Interviewer: The target is small ribosomal subunit protein bS6 from the Patescibacteria group: MAKHGFYAKIKVTFMQYELVLVVKVGSDIAKASEAVKDLLEKTGYSIAVNEDWGKKKLAYPLKKQTEGHYLYFTIAGTVNPNLLHTKFKQDESILRMLVVRKEEEQNNNQIVK

The starting antibody Fv is: VH: EVKLLESGPGLVQPSQTLSLTCTVSGFSLKNSSASWVRQPPGKGLEWIAAIYLLGFTLYNSALKSRLSINRDTSKSQVFLKMNSLQTEDTAIYFCTRRYFYNNSDYWGPGTMVTVSS VL: DIQMTQSPPSLSASLGDKVTITCQASQDVYKYLAWYQQKPGKAPRQLIRYGSTLALGTPSRFSGSGSGRDFSFSISNVASEDIASYYCLQTNRGRTFGAGTKLEIK

Backbone model:
Amino acid sequence: MAKHGFYAKIKVTFMQYELVLVVKVGSDIAKASEAVKDLLEKTGYSIAVNEDWGKKKLAYPLKKQTEGHYLYFTIAGTVNPNLLHTKFKQDESILRMLVVRKEEEQNNNQIVK
Amino acid sequence: EVKLLESGPGLVQPSQTLSLTCTVSGFSLKNSSASWVRQPPGKGLEWIAAIYLLGFTLYNSALKSRLSINRDTSKSQVFLKMNSLQTEDTAIYFCTRRYFYNNSDYWGPGTMVTVSS
Amino acid sequence: DIQMTQSPPSLSASLGDKVTITCQASQDVYKYLAWYQQKPGKAPRQLIRYGSTLALGTPSRFSGSGSGRDFSFSISNVASEDIASYYCLQTNRGRTFGAGTKLEIK
Repeated sequence: MAKHGFYAKIKVTFMQYELVLVVKVGSDIAKASEAVKDLLEKTGYSIAVNEDWGKKKLAYPLKKQTEGHYLYFTIAGTVNPNLLHTKFKQDESILRMLVVRKEEEQNNNQIVK
Repeated sequence: EVKLLESGPGLVQPSQTLSLTCTVSGFSLKNSSASWVRQPPGKGLEWIAAIYLLGFTLYNSALKSRLSINRDTSKSQVFLKMNSLQTEDTAIYFCTRRYFYNNSDYWGPGTMVTVSS
Repeated sequence: DIQMTQSPPSLSASLGDKVTITCQASQDVYKYLAWYQQKPGKAPRQLIRYGSTLALGTPSRFSGSGSGRDFSFSISNVASEDIASYYCLQTNRGRTFGAGTKLEIK
């Protein structure tokens, strides 16, 4: 039995994130997009927005590519998105993942169930 | 209360550059994307440009060569610049914002821009 | 670019009618389509997102359906406050509004 008989109850708070994936040009984008959505959902994220931003030039080459196909997501969940870096690093078609946590502002944020 | 307010020059001449400002309150630009949409008199809506949380930009492909969207998060302002104005650029220009968490959007009242000699 | 073909360009209805507006995309937009209402002299307001999900504050007499390339928007029991122009917006790749539908009451 754990000392003192319990763990402190941890408040689980959904966090919202903006996620951008840069995919190798010439990849099957529809398949890549579905694989990303599947991984996000299995990891415990809900997906609020998904957009295909198309091909864009890179500020500097990544894996010898000068362009990338940009996929955009807004996601929410309780999981630390840094875990996604490792999973996406295994996919050679993924050139880069960028993620930022949305800062919460009390008076102006709506809480969505 | 979320508010967006557009301001601009009103009347401009062809070939000049349009500069519009959207001043926002009630939310942080660090937490929301912002977009510009225009509407010529008596006509429909046309999406123009967006700027996202990380500073990525997206432009209407037909207008892209003439457009620049920028922001100053410390001043709660979003800017639109459009070069080489023509009379068909006459429109009401709206600033709009999408709240990422619930995909809601908010619109300003719009500002009229007339491009005329 | 994705083109949106919205029909009809105008509608005339009696109070209590059901009206339907359609949008067709030139390529697959999946479910990433919204419907907007714009009353005269006002900014647009989102009524429906993701093809069929009512936005906050949208009365239940408004509905949307469809996915892929073909979408419909309906108003049941049309009321005088529904006098407006209605627009679809695709958000799958860039953003493209339909040309709009003006609703008038007889």

Designer: Every complex here is a computer model, so structures and binding outcomes alike are predicted rather than measured.

Interviewer: Number each chain sequentially, with HC and LC marking the antibody's heavy and light chains and unmarked residues belonging to the target. How does a mutant with HC N31D, F56E and N102I rank against the start?

Designer: Below it, in the predictions. These mutations touch all three HC loops, but neither design settles into a reliable pose, so contacts can't explain the drop.

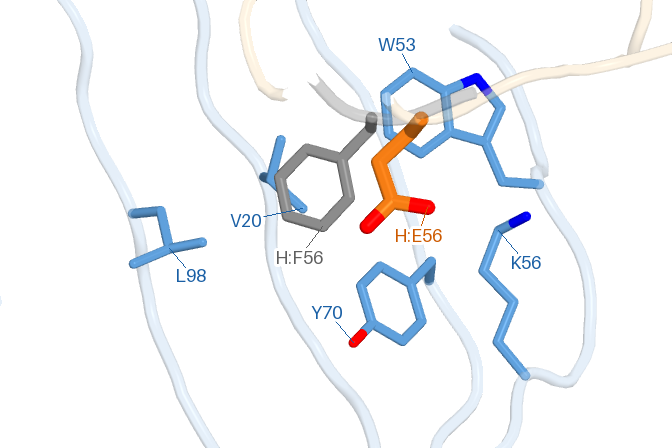
HC F56E with target Val20, Trp53, Tyr70 and Leu98; old side chains are gray, new ones orange and target residues blue. Each close-up shows one of several predicted models, with close polar atoms joined by dashes; the text counts only contacts that most of the models share.

Interviewer: Would HC N102Q tighten or loosen the grip?

Designer: Neither, the models suggest. This CDR-H3 mutation lengthens an amide side chain by one carbon, and the pose stays uncertain. The start remains the current lead.

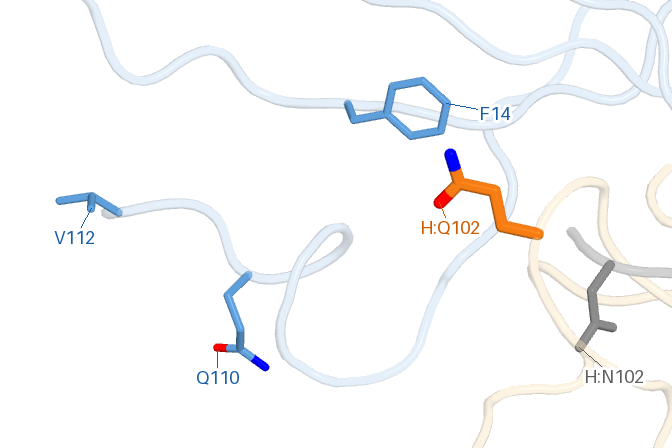
HC N102Q with target Phe14, Gln110 and Val112.

Interviewer: Does HC Y99T outperform it?

Designer: Yes, by a large predicted margin, and it becomes the current lead. A credible pose appears, although HC Thr99 in CDR-H3 only grazes Lys102. Perhaps replacing the bulky ring lets the loop settle against the target.

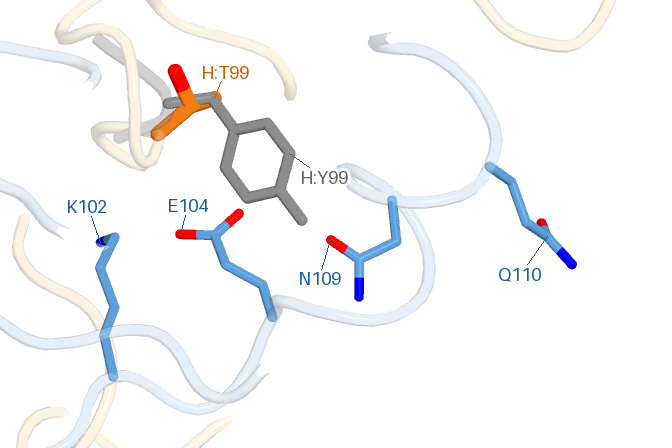
HC Y99T with target Lys102, Glu104, Asn109 and Gln110.

Interviewer: Should I prioritize HC Y52L and Y101F with LC Y32E?

Designer: No, predicted binding falls sharply and the pose becomes unreliable. In the current lead, HC Tyr52 in CDR-H2 lies against Glu18, Trp53 and Tyr72 and hydrogen-bonds to Glu51, a bond leucine can't make. HC Tyr101 contacts Ala48 and Val112, and LC Tyr32 bonds to the Ala48 backbone. With all three changed, I can't assign blame.

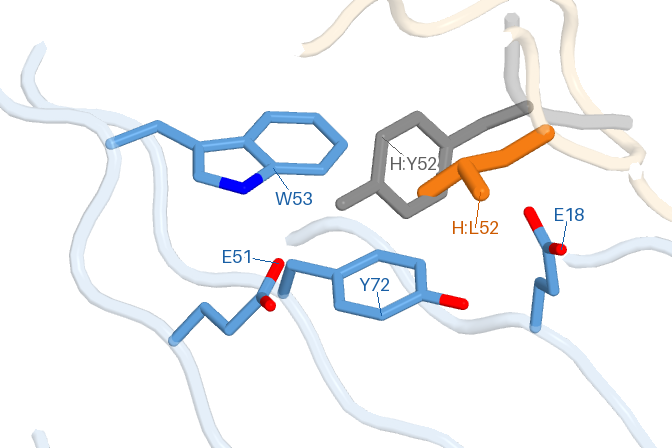
HC Y52L, laid onto the earlier pose, with target Glu18, Glu51, Trp53 and Tyr72.

Interviewer: Would HC L53F and F100Y with LC N92D bind any differently?

Designer: Yes, far more weakly in the models, with no dependable pose. HC Leu53 normally fits against Glu18, Val100 and Lys102, and HC Phe100 against Gln16, Ala48 and Thr74 through Ala76. Larger side chains may crowd those sites, while LC Asp92 could bring a negative charge near Glu51.

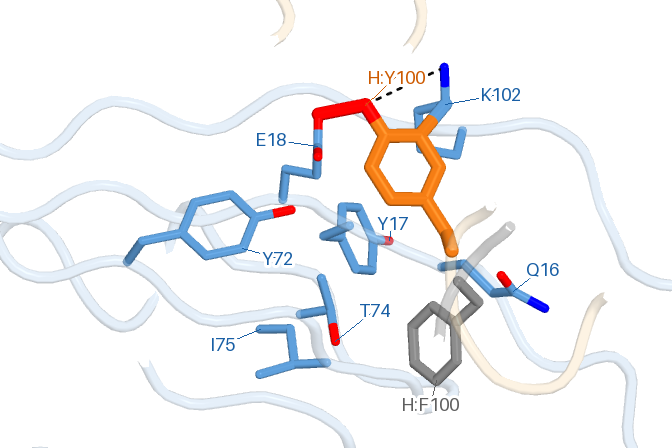
HC F100Y with target Gln16, Thr74, Ile75 and Lys102.

Interviewer: Where does HC T99S rank against the current lead?

Designer: Far below, as computed, and the pose is uncertain again. The slight touch on Lys102 hardly explains that. Since both tyrosine and serine fare poorly here, I infer that threonine's compact, branched shape helps organize CDR-H3.

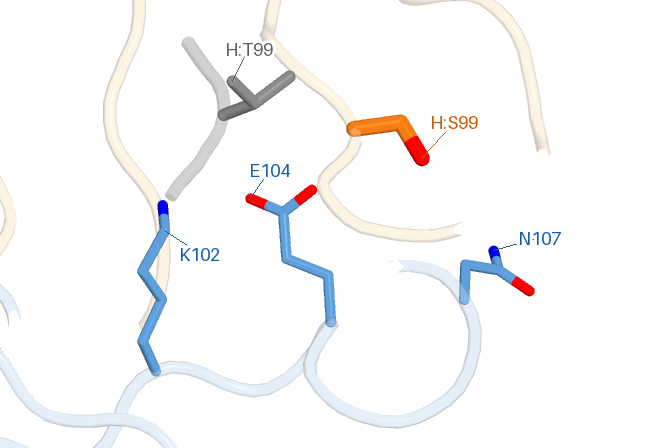
HC T99S, laid onto the earlier pose, with target Lys102, Glu104 and Asn107.

Interviewer: Does HC K30W tighten or loosen the grip?

Designer: It's predicted to loosen it. HC Lys30 in CDR-H1 just brushes Arg101, and tryptophan finds no lasting contact. HC Asn31 also loses its hydrogen bond to Glu103, and HC Tyr52 and Leu53 lose contacts with Glu18, so the ring may disturb its neighbors.

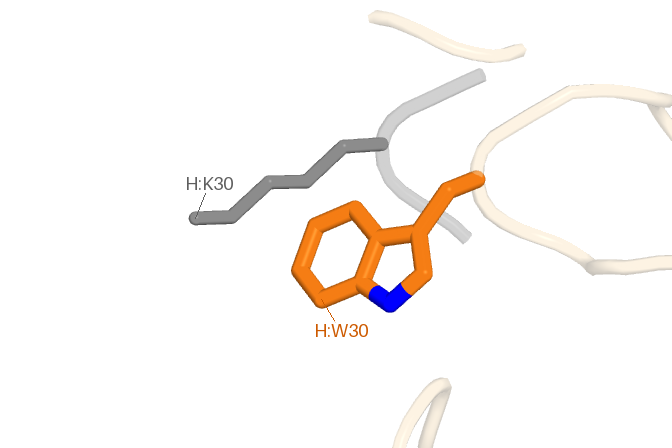
HC K30W, with no target residue close enough to draw.

Interviewer: Does HC Y101F with LC N92Y and R93K outperform the current lead?

Designer: Yes, it's predicted to be much stronger, and all three carry forward. HC Phe101 sits against Gln16, Ala48 and Ala76, a partly nonpolar patch that may suit a ring without a hydroxyl. In CDR-L3, glancing contacts become substantial: LC Tyr92 lies along Asn50, Glu51 and Asp52, pairing backbones with Asp52, and LC Lys93 forms a salt bridge to that aspartate. LC Tyr32 gains a bond to the Asn50 backbone. A few HC contacts go, and no single mutation can claim the gain.

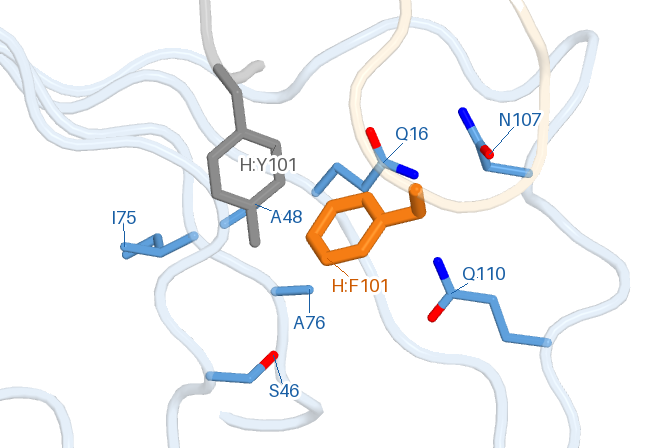
HC Y101F, with the old binder laid onto the new pose, beside target Gln16, Ala48 and Ala76.

Interviewer: Should I prioritize HC S28A, L54N and T57I?

Designer: No, expected binding drops steeply. HC Ala28 keeps the backbone bond to Glu105. In CDR-H2, HC Asn54 gains hydrogen bonds to Glu18 but gives up leucine's contact with Leu98, and HC Ile57 loses the backbone bond to Lys56. The new polar bonds apparently don't repay those losses.

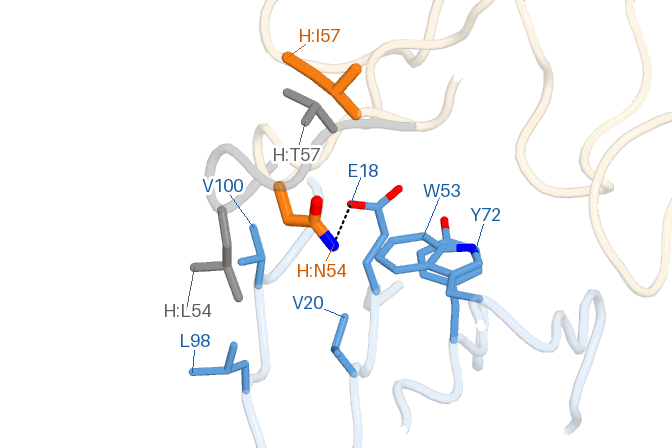
HC L54N and T57I with target Glu18, Trp53, Leu98 and Val100.

Interviewer: Would HC Y52T, F56Y and F100L change binding?

Designer: Yes, it's modeled as much weaker, without a trustworthy pose. Threonine is probably too short to replace HC Tyr52 at Glu51, Trp53 and Tyr72. HC Phe56 occupies a hydrophobic patch of Val20, Trp53, Tyr70 and Leu98, where a hydroxyl could be costly. HC Phe100 rests on Thr74 and Lys102. Any of the three changes could matter.

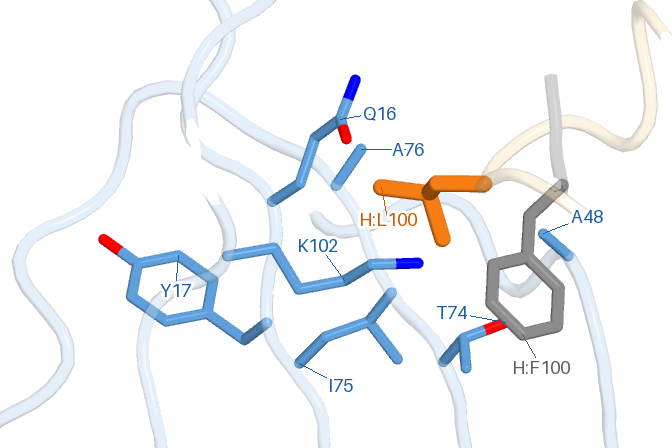
HC F100L with target Gln16, Ala48, Thr74 and Lys102.

Interviewer: How do HC L58F and F100P with LC Y32F rank?

Designer: Far below the current lead in the predictions, again with no settled pose. HC Leu58 normally touches Trp53, and a ring may fit differently. Proline restricts the CDR-H3 backbone, and LC Phe32 lacks the hydroxyl that reaches the Asn50 backbone. These effects can't be separated.

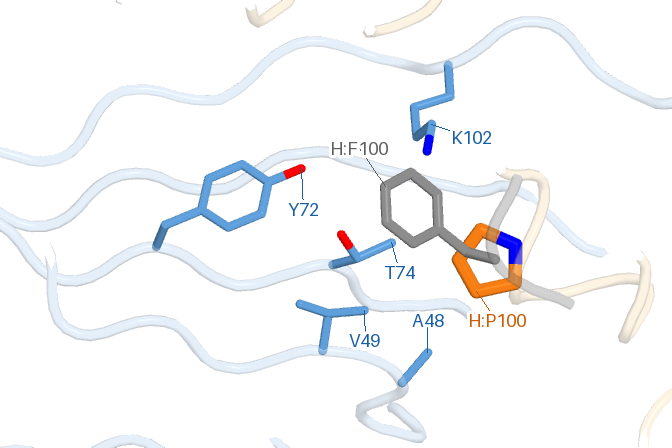
HC F100P with target Val49, Tyr72, Thr74 and Lys102.

Interviewer: Would HC S33E with LC Y50F and Y92H tighten or loosen the grip?

Designer: Probably neither, by the models, so the current lead stays. LC Phe50 makes fuller contact with Ala48 and Val49. LC His92 keeps the backbone pairing with Asp52 and adds a bond to the Asn50 backbone. But HC Glu33 puts a like charge near Glu18, where serine had no stable contact, and LC Arg95 loses its salt bridge to Glu51. Gains and losses may cancel.

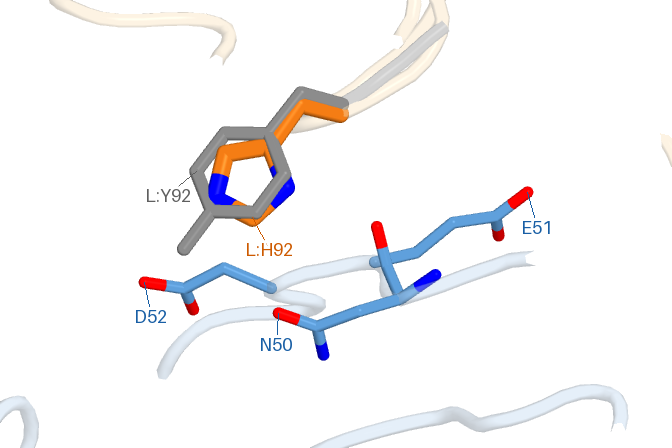
LC Y92H with target Asn50, Glu51 and Asp52.

Interviewer: Does HC L54D outperform the current lead?

Designer: No, it's predicted to underperform badly, and no convincing pose remains. HC Leu54 covers Leu98 and Val100. Aspartate would put a charge on that greasy surface, close to acidic Glu18. Together with the asparagine mutant, this suggests the position needs a hydrophobic side chain.

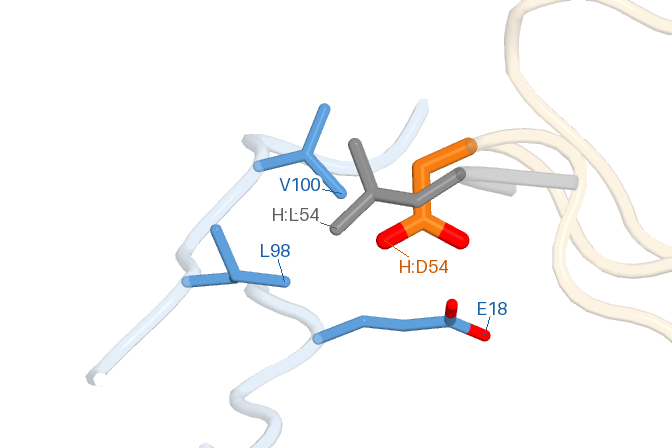
HC L54D, laid onto the earlier pose, with target Glu18, Leu98 and Val100.

Interviewer: Should I prioritize HC N31S, F100D and S104T?

Designer: Yes, predicted binding rises, and this becomes the current lead. HC Ser31 keeps contact with Glu103 and adds a backbone bond to Lys102. HC Asp100 trades the ring's contact with Lys102 for one with Val49, a hydrogen bond to Thr74 and a backbone bond to Glu105, despite their like charges. Position 104 stays off the target. HC Ser28 and Lys30 also gain bonds to Glu103. That polar network plausibly helps, though the credit belongs to the set.

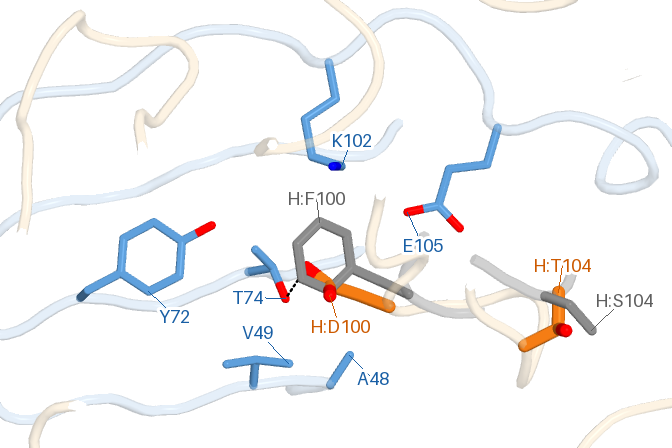
HC F100D and S104T with target Val49, Thr74, Lys102 and Glu105.

Interviewer: Would HC S28Y and L58M with LC K93N bind any differently?

Designer: Yes, more weakly, the models say. HC Tyr28 leans on Glu104 and Glu105 but loses serine's bond to Glu103. HC Met58 still touches Trp53, while neutral LC Asn93 forfeits the Asp52 salt bridge. HC Thr57 also loses its bond to Lys56. New CDR-H3 contacts, including a salt bridge from HC Asp100 to Lys102, don't seem to compensate.

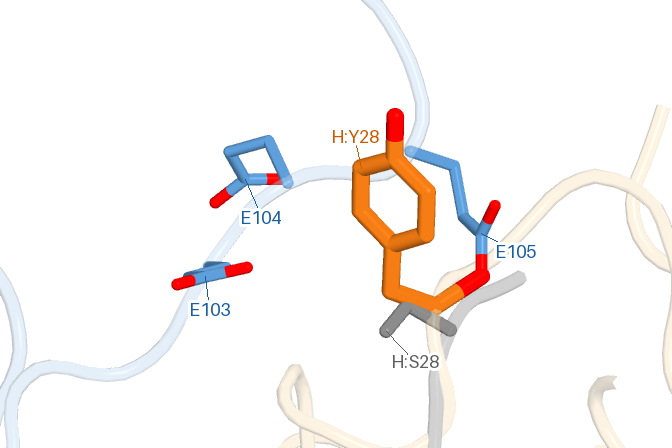
HC S28Y with target Glu103, Glu104 and Glu105.

Interviewer: Where do HC Y52F and F101I with LC T91S rank?

Designer: Far below the current lead, as predicted, with the pose in doubt. HC Phe52 can't hydrogen-bond to Glu51. HC Phe101 spans Gln16, Ala48, Thr74 through Ala76 and Glu105, a broad surface isoleucine may not cover. LC Thr91 only skims Glu51, though it could matter for loop shape.

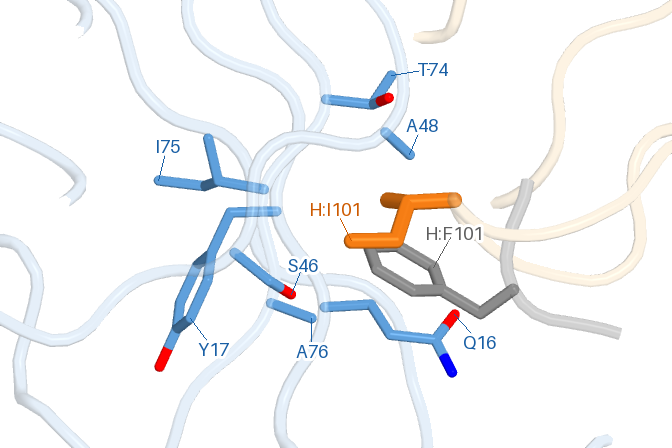
HC F101I with target Gln16, Ala48, Thr74 and Ala76.

Interviewer: Do LC K31Q, Y32D and Y92M tighten or loosen the grip?

Designer: They loosen it greatly in the models. In CDR-L1, LC Gln31 loses a faint contact with Ile47 and Ala48, and LC Asp32 scarcely reaches Asn50, giving up tyrosine's packing and hydrogen bond. LC Met92 keeps the backbone pairing with Asp52 but not the ring's packing, and the LC Lys93 salt bridge disappears. The rings seem to help hold the LC against this strand.

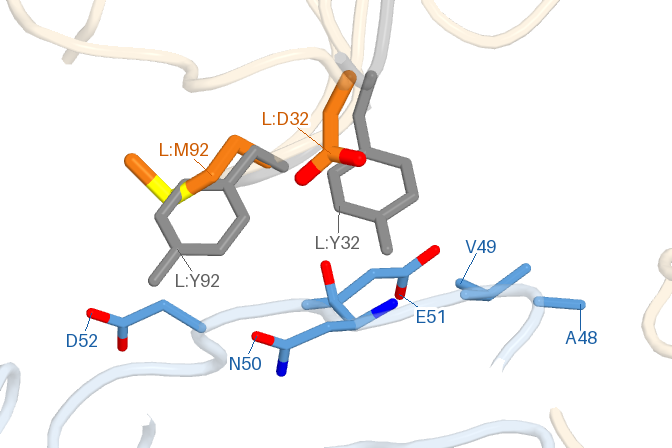
LC Y92M and Y32D with target Val49, Asn50, Glu51 and Asp52.

Interviewer: Does HC Y52F alone outperform the current lead?

Designer: No, it's predicted to underperform. The ring still meets Glu18, Trp53 and Tyr72, but the hydrogen bond and packing with Glu51 vanish, and contacts shift elsewhere. Only the hydroxyl differs, so that bond probably matters. The drop is smaller than when HC F101I and LC T91S accompany it, so that pair likely does harm too.

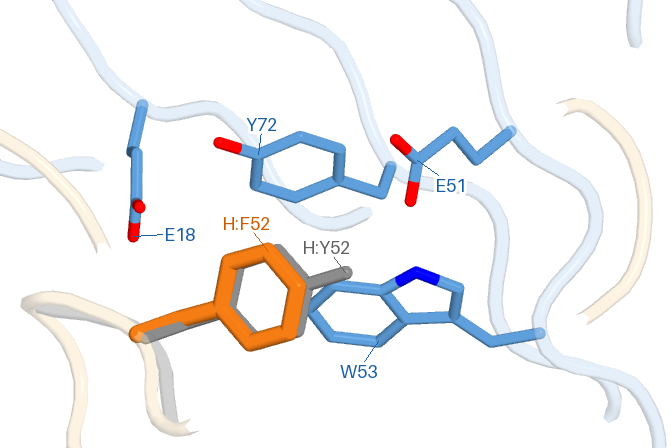
HC Y52F with target Glu18, Glu51, Trp53 and Tyr72.

Interviewer: Which design is best overall?

Designer: The one carrying HC N31S, Y99T, F100D, Y101F and S104T with LC N92Y and R93K. It has a confidently modeled interface and is predicted to bind far better than the start: VH: EVKLLESGPGLVQPSQTLSLTCTVSGFSLKSSSASWVRQPPGKGLEWIAAIYLLGFTLYNSALKSRLSINRDTSKSQVFLKMNSLQTEDTAIYFCTRRTDFNNTDYWGPGTMVTVSS VL: DIQMTQSPPSLSASLGDKVTITCQASQDVYKYLAWYQQKPGKAPRQLIRYGSTLALGTPSRFSGSGSGRDFSFSISNVASEDIASYYCLQTYKGRTFGAGTKLEIK

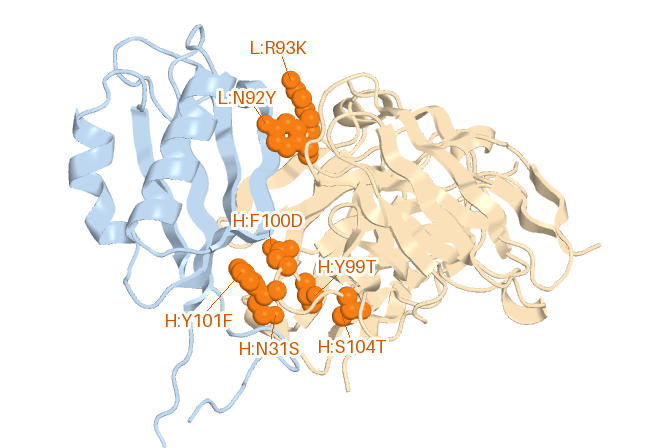
The final complex, with the target pale blue, the binder pale orange and side chains that differ from the start as orange spheres.

Interviewer: What does this target want from a binder?

Designer: The predictions favor hydrophobic CDR-H2 side chains, HC Leu53, Leu54 and Phe56, over the patch around Val20, Trp53, Leu98 and Val100, with HC Tyr52 offering both a ring and a hydroxyl for Glu51. In CDR-H3 they favor compact, branched HC Thr99, hydrogen-bonding HC Asp100 at Thr74, and aromatic HC Phe101 across Ala48 and Ala76. Small polar HC Ser28 and Ser31 suit the loop at Lys102 and Glu103.

Along the strand from Val49 to Asp52, they favor rings at LC 32 and 92 and positive partners for the acids: LC Lys93 for Asp52, and HC Arg98 and LC Arg95 for Glu51.

Single mutations argue against aspartate at HC 54, tryptophan at HC 30, phenylalanine at HC 52, and tyrosine or serine at HC 99. Combined mutations suggest, less firmly, avoiding the loss of the LC rings or the Asp52 salt bridge.